A site that mixes exposed hydrocarbon with charged and hydroxyl-bearing side chains poses a double problem: a binder must cover the greasy surface while compensating the polar groups it strips of water. The target here, a DUF4352 domain-containing protein from Streptomyces, presented such a site to a nanobody.

Target sequence: MHNRSIRRTRRTAAALLCAAGLALGATACNEDTAQDAGSSESPAKDKKPTAPASKGSDTGNNGGSGSDQDSGGTGGTDDKAVDADANKTIPLGQKSALTYKRSKKVATLEVAAQSVAKGSQADLSGLRLESEAKSLQPYYVTMTFKNIGDNSLKYPFLNTPTSLRDGKGNGAKTLITSDDAVKSCPGKDPDDFGPGANATICKIFLLPKGETPSVVYYTGDFDKGPVYWKATKD

Starting nanobody: EVQLVESGGGLVQAGGSLRLFCAASGFTFSNANVAWLRQAPGKRREWVALILVGIGINYADSVKDRFTISRDNAKNTVSLQMNSLKPEDTAIYFCARIDDSDNILWGQGTQVTVSS

Here is the predicted structure of the unmutated complex.
């Protein structure tokens, strides 16, 4: 299948040139600030992120300081190479080792889409949803993360890169809430995510009734492309 | 290039009001998911208010009924009206756009300081 939705327009070939184009030298331009998010701006009808370089930057995640690398290193990966599943679809629950890169923050993570569960509008009753959204079917995607590298992440948005697509290829709408707003789908990212740390994080998606999830995907590094999981077990 | 620039921050007494603005260049806010987040000293950045296309507007419980997010498509801006400000609202406030793949573009932030 083509990854046109991914905008292969660019860009990597220009990566070095991009760095040369700005006075903000590589060191500074990857701060939380002006760095563009590498907006792998998802193509409208595509939703596949091999997004454009740009300077994909995880600009919001640089809140931390200090060295938080004290978690017990419990490596648990299969012996696949990091990013070996990029642009591939793997079974639900299967772990994938991938590069997580946002701005200057780089880590090696083991990620899995553990489950895609049908939710209930009753779980969302504390939110102010428009009438259209009240007619949609919630789905809860539970992701697991383990830091299998040596770098710590402070205040990461680990689960933001998770997306859901239905069987017709349409992207599900993401319901973003404050922490703890939906108890059946806890979505809080960890404050400190050092070597060996684990996190289980839920994300809420909405689809029209009658449509069902087909794939979950996660883009750790826009230069490498996403990993996809089948949304149902075989 | 695509950028977001926040403005309108400053020092205000408790009980006062401020209005923040976010201007975009390189894209338009119409039909985009947009948000305000904030980061207090020593804390993580948290969602404050969101406009989610086709879903609605959501607020953190701590600011519900005091803050109002709005979008002005003619001016290509998003704003955050903050009323009844409290010292715990002191933070750097960031504007964000969330694209269809849930990637987030951030601004540089604007400081809000609420004195008691």
């Amino acid at each position: 299948m083509h990854n046109r939705s991914i905008r292969r327009t660019r860009r990597t070939a220009a990566a070095l040139l991009c760095a040369a184009g700005l006075a903000l030298g590589a060191t500074a331009c990857n701060e939380d600030t002006a760095q563009d998010a590498g907006s792998s701006e998802s193509p409208a009808k595509d939703k596949k992120p091999t997004a454009p370089a740009s300077k994909g930057s995880d600009t919001g995640n640089n809140g931390g300081s200090g060295s938080d690398q004290d978690s017990g290193g419990t490596g648990g990966t299969d012996d696949k190479a990091v990013d070996a599943d990029a642009n591939k679809t793997i079974p639900l629950g299967q772990k994938s080792a991938l590069t997580y890169k946002r701005s200057k923050k780089v880590a090696t993570l083991e990620v899995a889409a553990q489950s895609v569960a049908k939710g209930s509008q009753a779980d969302l009753s504390g939110l102010r949803l428009e009438s259209e959204a009240k007619s949609l079917q919630p789905y809860y995607v539970t992701m697991t993360f383990k830091n299998i590298g040596d770098n710590s992440l402070k205040y990461p948005f680990l689960n933001t890169p998770t997306s859901l697509r239905d069987g017709k290829g349409n992207g599900a709408k993401t319901l973003i809430t404050s922490d703890d707003a939906v108890k059946s789908c806890p979505g809080k990212d960890p404050d400190d995510f050092g070597p060996g740390a684990n996190a289980t994080i839920c994300k809420i998606f909405l689809l029209p009734k009658g449509e069902t999830p087909s794939v979950v995907y996660y883009t750790g590094d826009f230069d490498k492309g996403p990993v996809y999981w089948k949304a149902t077990k075989d | 290039e695509v950028q977001l620039v926040e403005s309108g921050g400053g020092l205000v007494q408790a009980g006062g009001s401020l209005r923040l603005f976010c201007a975009a260049s390189g894209f338009t806010f119409s039909n985009a998911n947009v948000a305000w987040l904030r980061q207090a000293p020593g804390k993580r950045r948290e969602w404050v208010a969101l406009i989610l296309v086709g879903i609605g507007i959501n607020y953190a419980d701590s600011v519900k009924d005091r803050f109002t997010i709005s979008r002005d498509n003619a001016k290509n801006t998003v704003s955050l009206q903050m009323n009844s400000l409290k010292p715990e609202d002191t933070a750097i406030y960031f504007c964000a756009r969330i694209d269809d793949s849930d990637n987030i573009l951030w601004g540089q932030g604007t400081q809000v300081t609420v004195s008691s």

The structures and binding effects described here, however plausible, were computed and not measured. Numbering is sequential along each chain and follows no antibody scheme.

At the outset, the nanobody's W47, L50, L52 and I98 gathered around target I176, with I55 of CDR2 lodged nearby. CDR3 reached target S163, T174 and K203, while framework residues met target Y155, F157 and D191. Each step mutated the best design so far, called the parent sequence.

## Step 1: G54Y, G56N and D99N

Relative to the parent sequence, the variant with G54Y, G56N and D99N was predicted to bind far worse. Both CDR2 glycines had grazed the target near E130, while D99 in CDR3 had no lasting partner. The variant could not be placed reliably and was dropped. New side chains may have crowded CDR2, but no single mutation could be blamed.

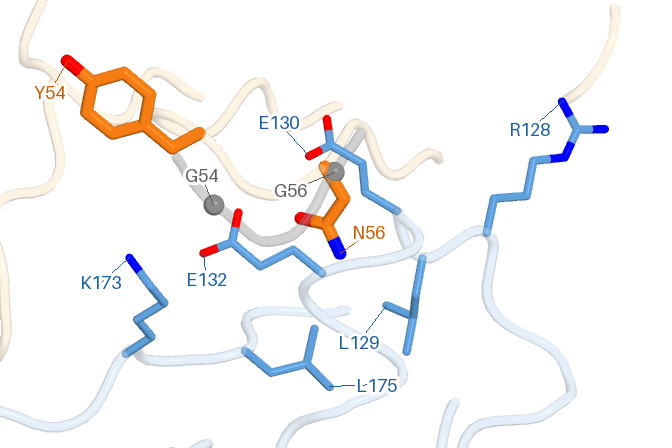
G54Y and G56N overlaid on the earlier pose near target R128, E130 and K173, with old side chains gray, new ones orange and target residues blue. In every panel, a dashed line is a polar contact in that particular model; a bond that most other predictions lack is treated as absent in the text.

## Step 2: G54D

Carrying G54D, the binder formed a far weaker modelled interaction than its parent. G54 had lain beside target E130, E132, A133 and K173, and no dependable pose emerged for the aspartate. The turn may have needed glycine's small size or flexible backbone, with repulsion from the glutamates a possible added cost.

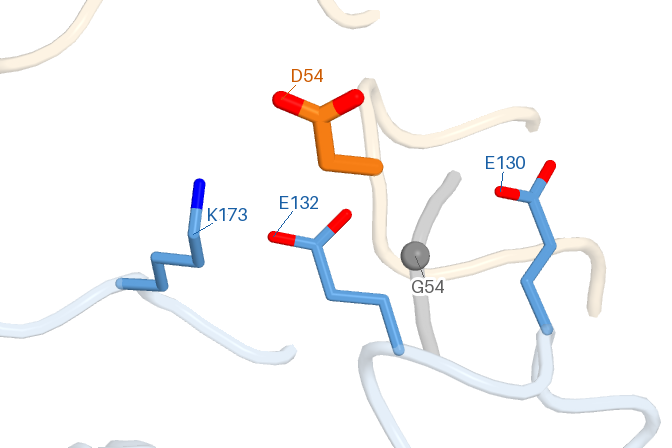
G54D beside target E130, E132 and K173.

## Step 3: L52F, I55Q and D102E

Were L52F, I55Q and D102E adopted, the target would be expected to be held far more weakly. Binder L52 and I55 had both rested on target L175, while D102 had hydrogen-bonded to target S163 and T174 and paired with K203. Nonpolar and polar contacts were thus put at risk together, and without a trustworthy structure their contributions remained unresolved.

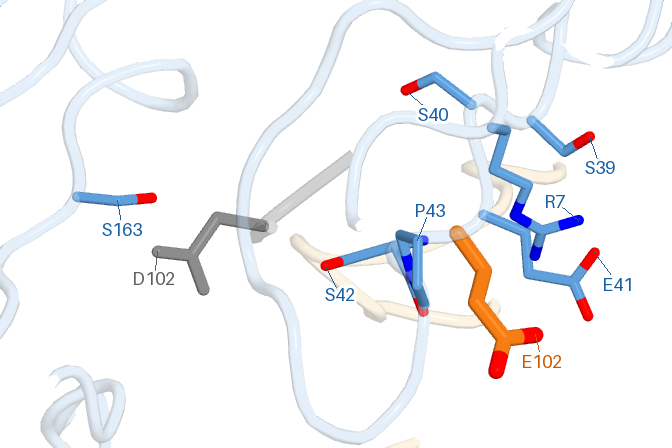
D102E overlaid on the earlier pose near target S163 and S39 to P43.

## Step 4: I104T

I104T greatly weakened the predicted association relative to the parent sequence. In CDR3, I104 had leaned against target T160. Threonine keeps the branched shape but is smaller and more polar, so lost nonpolar contact was a plausible cause, although the variant's placement was uncertain.

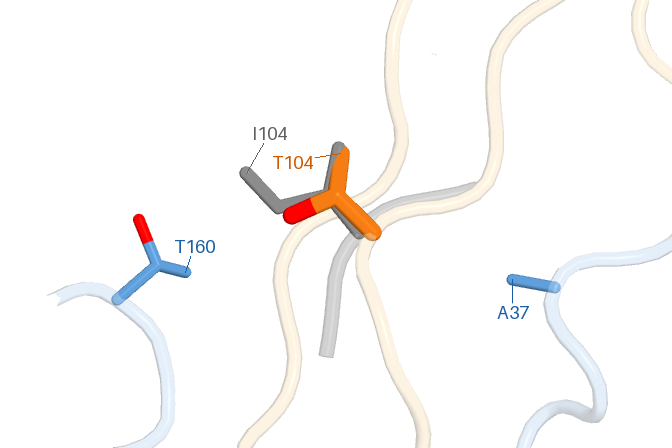
I104T overlaid on the earlier pose beside target A37 and T160.

## Step 5: I55F

Compared with its parent, the I55F variant was predicted to bind far worse. I55 had nestled among target A133, K173, L175 and L206, its backbone hydrogen-bonded to that of E130. No convincing pose was found with phenylalanine, whose rigid ring perhaps did not fit this hollow.

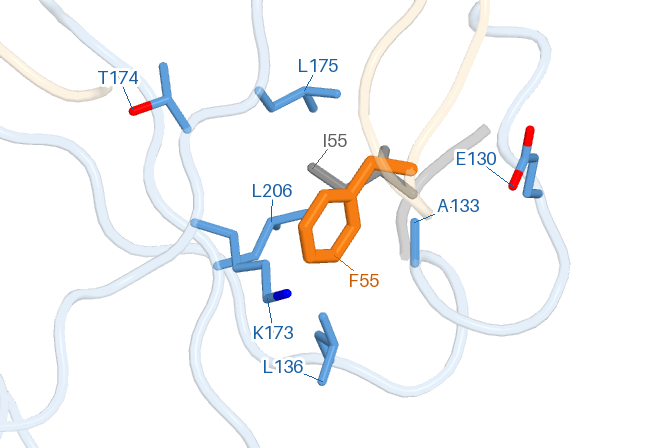
I55F among target E130, A133, K173, L175 and L206.

## Step 6: L52I, I98T and D100Y

With L52I, I98T and D100Y, the computed interaction was far weaker than the parent's. Binder L52 and I98 had both covered target I176, whereas D100 had only brushed target K47. Reshaping the nonpolar cover may have been costly, but the mutations came together and gave no reliable complex.

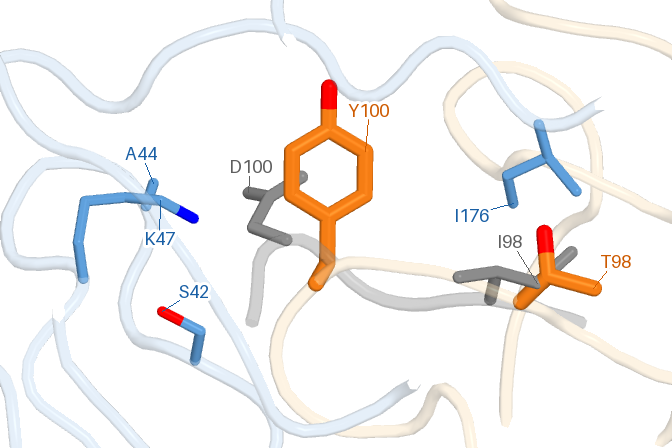
D100Y and I98T overlaid on the earlier pose near target S42, A44, K47 and I176.

## Step 7: L105I

Were L105I adopted, the target would be held about equally tightly, by prediction. L105 in CDR3 had lacked a steady partner, and in a shifted pose the isoleucine merely skimmed target E41, S42 and P43. This seemingly peripheral mutation was not kept, so the starting design remained the parent sequence.

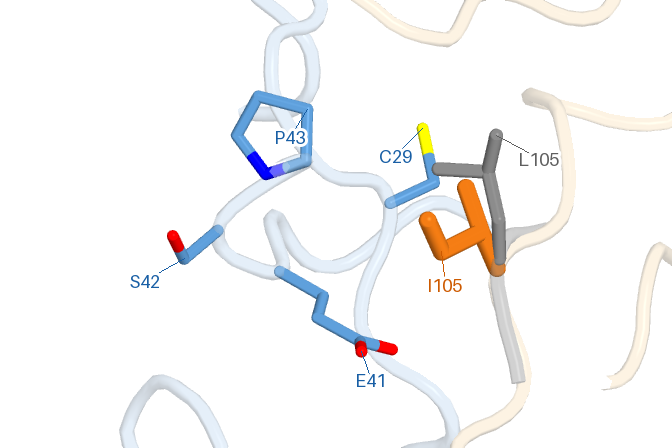
L105I near target E41, S42 and P43, with the old binder overlaid on the new pose.

## Step 8: S101D

Relative to the parent sequence, S101D strengthened the predicted association. The pose shifted, but this CDR3 residue retained its backbone hydrogen bond to target S163. Its new carboxylate added a salt bridge to target R165 and a hydrogen bond to Y217, which probably explained the gain. S101D was carried forward.

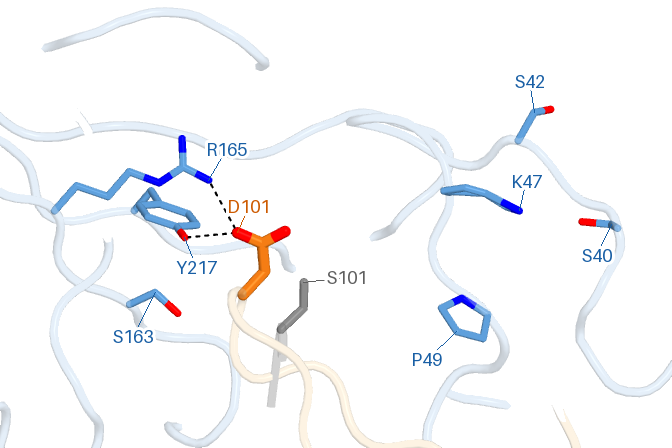
S101D with target S163, R165 and Y217.

## Step 9: I57V

The I57V variant was predicted to bind about as well as its new parent. Either side chain at this CDR2 position only grazed target R128, so the deleted carbon apparently mattered little. The pose shifted, and a hydrogen bond that the parent's N58 made to the backbone of target I176 disappeared without evident cost. I57 was retained.

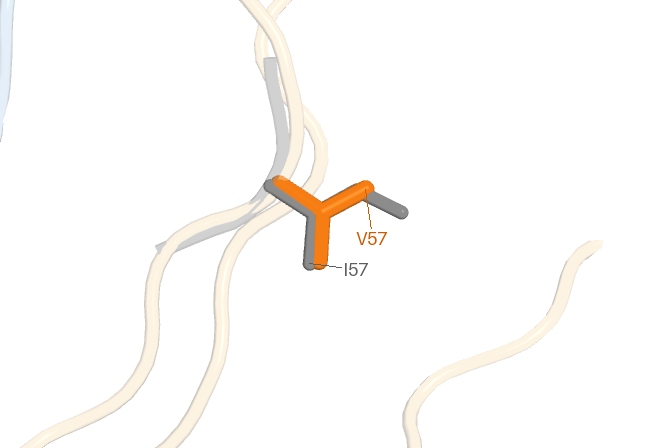
I57V with the old binder overlaid on the new pose and no target residue near enough to draw.

## Step 10: V53P, D101S and D102S

Carrying V53P, D101S and D102S, the binder made a far weaker modelled interaction than its parent. Proline, like valine, scarcely reached target K173. S101 lost the bonds to target S163, R165 and Y217, while S102 traded its old contacts for hydrogen bonds to target K203 and the backbone of T160 and T162.

In the shifted pose, binder L52 left target L175, although L37 and W47 gained contact with target F157. Undoing step 8 probably contributed to the decline, but its share was not isolated.

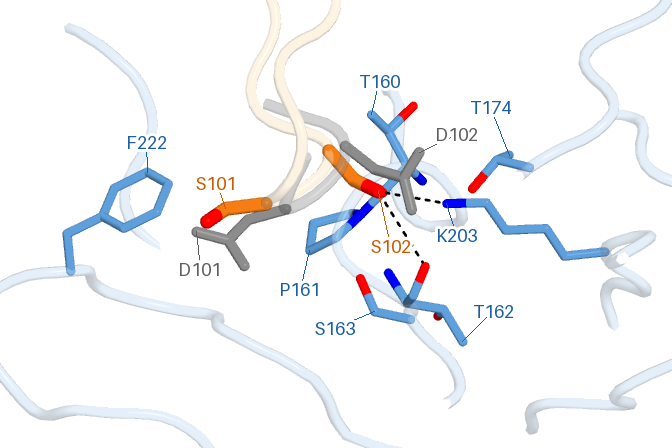
D102S and D101S near target T160, T162, S163 and K203, with the old binder overlaid on the new pose.

## Step 11: G54K, N103Y and I104W

Adopting G54K, N103Y and I104W would, by prediction, greatly loosen the hold on the target. Each enlarged a residue at the interface: G54 near target E130, N103 against F222 and I104 against T160. Crowding was a reasonable guess, but no credible pose showed where it arose.

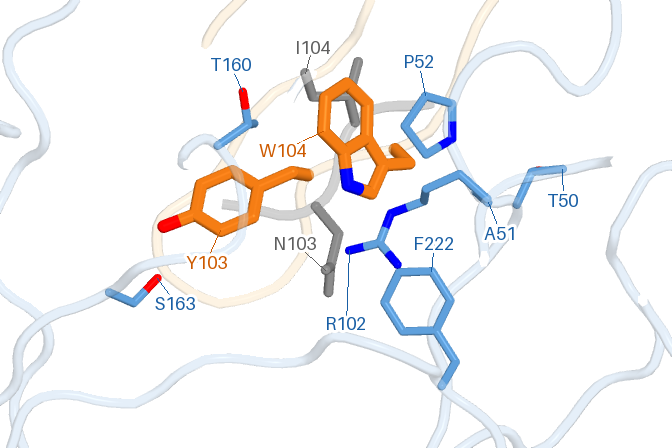
N103Y and I104W overlaid on the earlier pose near target T160, S163 and F222.

## Step 12: G54E

G54E sharply weakened the computed association relative to the parent sequence. Glycine's light contacts around target E130 and K173 gave way to an unsettled pose. Both acids had now fared badly alone, as had tyrosine and lysine in combinations, which suggested a constraint of space or backbone shape beyond charge alone.

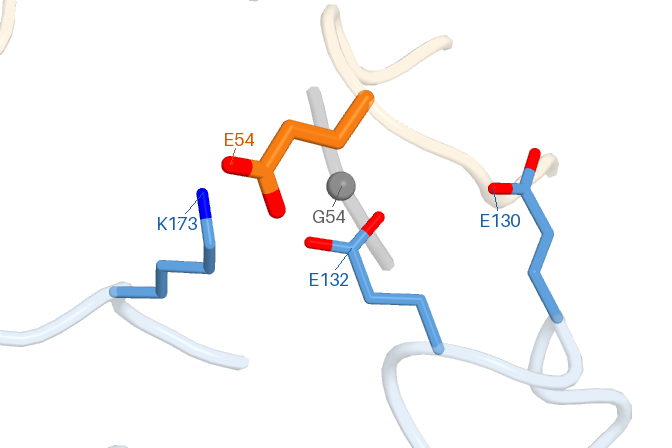
G54E overlaid on the earlier pose beside target E130, E132 and K173.

## Step 13: I55L

Against the parent sequence, the I55L variant was predicted to bind far worse. Leucine matches isoleucine in size and greasiness, yet the fit against target L175 and L206 was not reliably recovered. Together with I55F, this implied a need for isoleucine's particular shape, which branches next to the backbone.

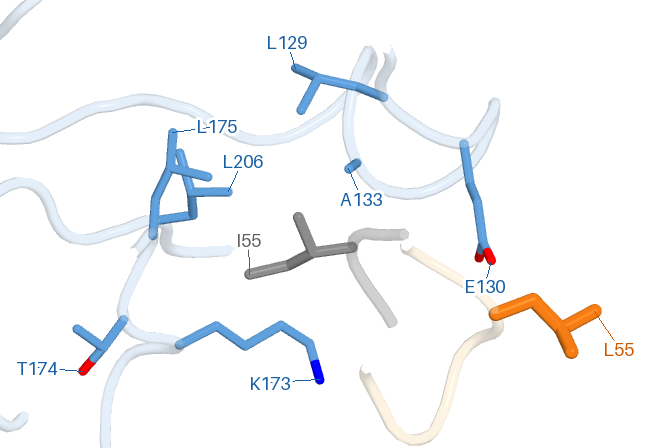
I55L overlaid on the earlier pose among target A133, K173, L175 and L206.

## Step 14: N58V

With N58V, the binder's modelled interaction was far weaker than the parent's. The CDR2 asparagine had hydrogen-bonded to the backbone of target I176, whereas valine only brushed L175, I176 and T177 in a different pose. Because that bond had vanished harmlessly in step 9, its loss alone did not explain the result.

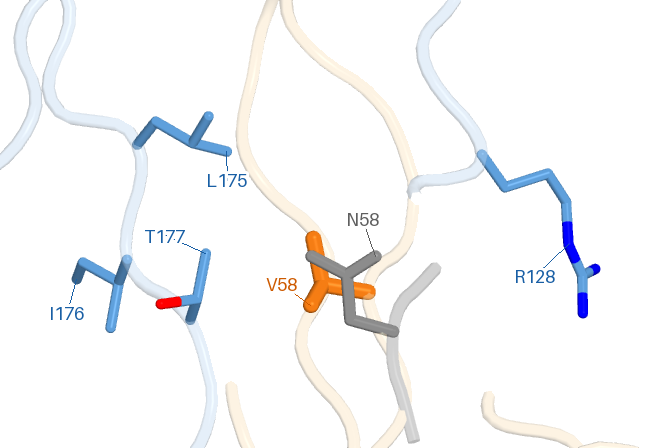
N58V beside target L175, I176 and T177.

## Step 15: D102N

With D102N adopted, the target was expected to be held more tightly. The amide gave up the salt bridge to target K203 but kept the hydrogen bonds to S163 and T174, adding one to the T162 backbone and contact with P161. As the pose shifted, binder L37 also met target F157.

Asparagine can donate hydrogen bonds and is cheaper to remove from water than aspartate, which may have outweighed the lost ion pair. D102N joined S101D in the parent sequence.

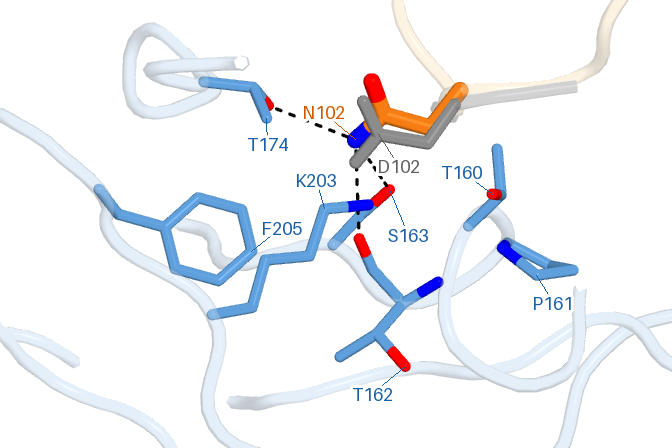
D102N among target P161, T162, S163, T174 and K203, with the old binder overlaid on the new pose.

## Step 16: S30E, D100E and N103K

Together, S30E, D100E and N103K strengthened the predicted association relative to the parent sequence. E30 in CDR1, like the serine, had no steady partner. E100 grazed target K48 as well as S163 and Y217, and K103 lay against target F222 as asparagine had. The pose shifted, but these contacts did not explain the gain or single out a mutation. All three were kept.

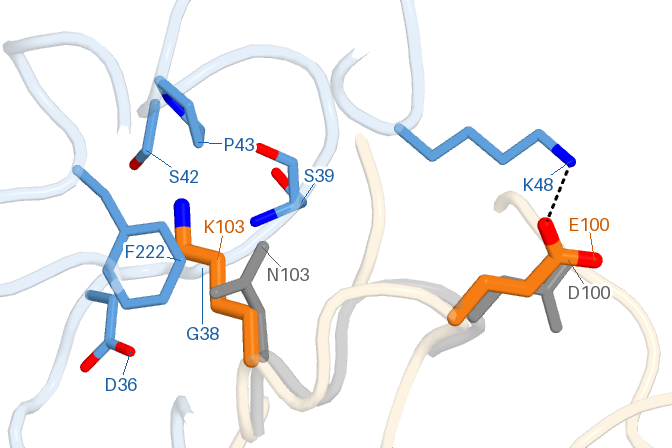
N103K and D100E near target K48 and F222, with the old binder overlaid on the new pose.

## What the predictions favored

The best design carried S30E, D100E, S101D, D102N and N103K. Its interface was modelled with confidence, and it was predicted to bind far better than the starting nanobody.

Final sequence: EVQLVESGGGLVQAGGSLRLFCAASGFTFENANVAWLRQAPGKRREWVALILVGIGINYADSVKDRFTISRDNAKNTVSLQMNSLKPEDTAIYFCARIDEDNKILWGQGTQVTVSS

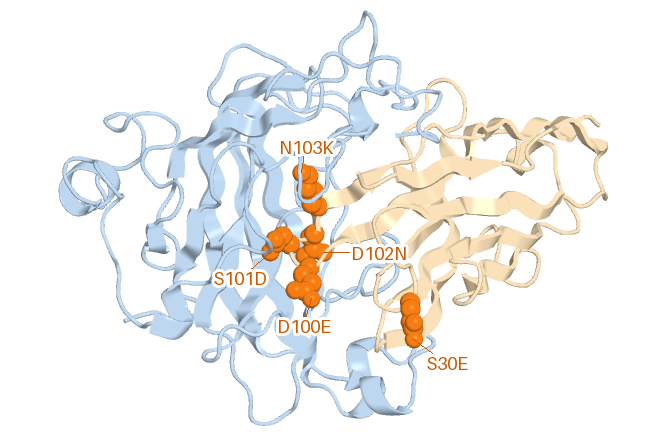
The final complex, with the target pale blue, the binder pale orange and side chains that differ from the start as orange spheres.

The predictions favored a closely fitted CDR2, with glycine at binder position 54, isoleucine at 55 and asparagine at 58. Nonpolar W47, L50, L52 and I98 covered target I176, while framework L37 and W106 met target F157, and R44 and R45 paired with target D191 and D32, respectively. None of these supporting residues was mutated alone.

In CDR3, the predictions favored aspartate at 101 facing target R165 and Y217, a neutral amide at 102 beside T162, S163 and T174, and isoleucine at 104 against T160. Conservative swaps at binder positions 57 and 105 made little difference. The changes to avoid, on this computed evidence, were adding a side chain at 54, reshaping the one at 55 even subtly, and placing valine at 58 or threonine at 104.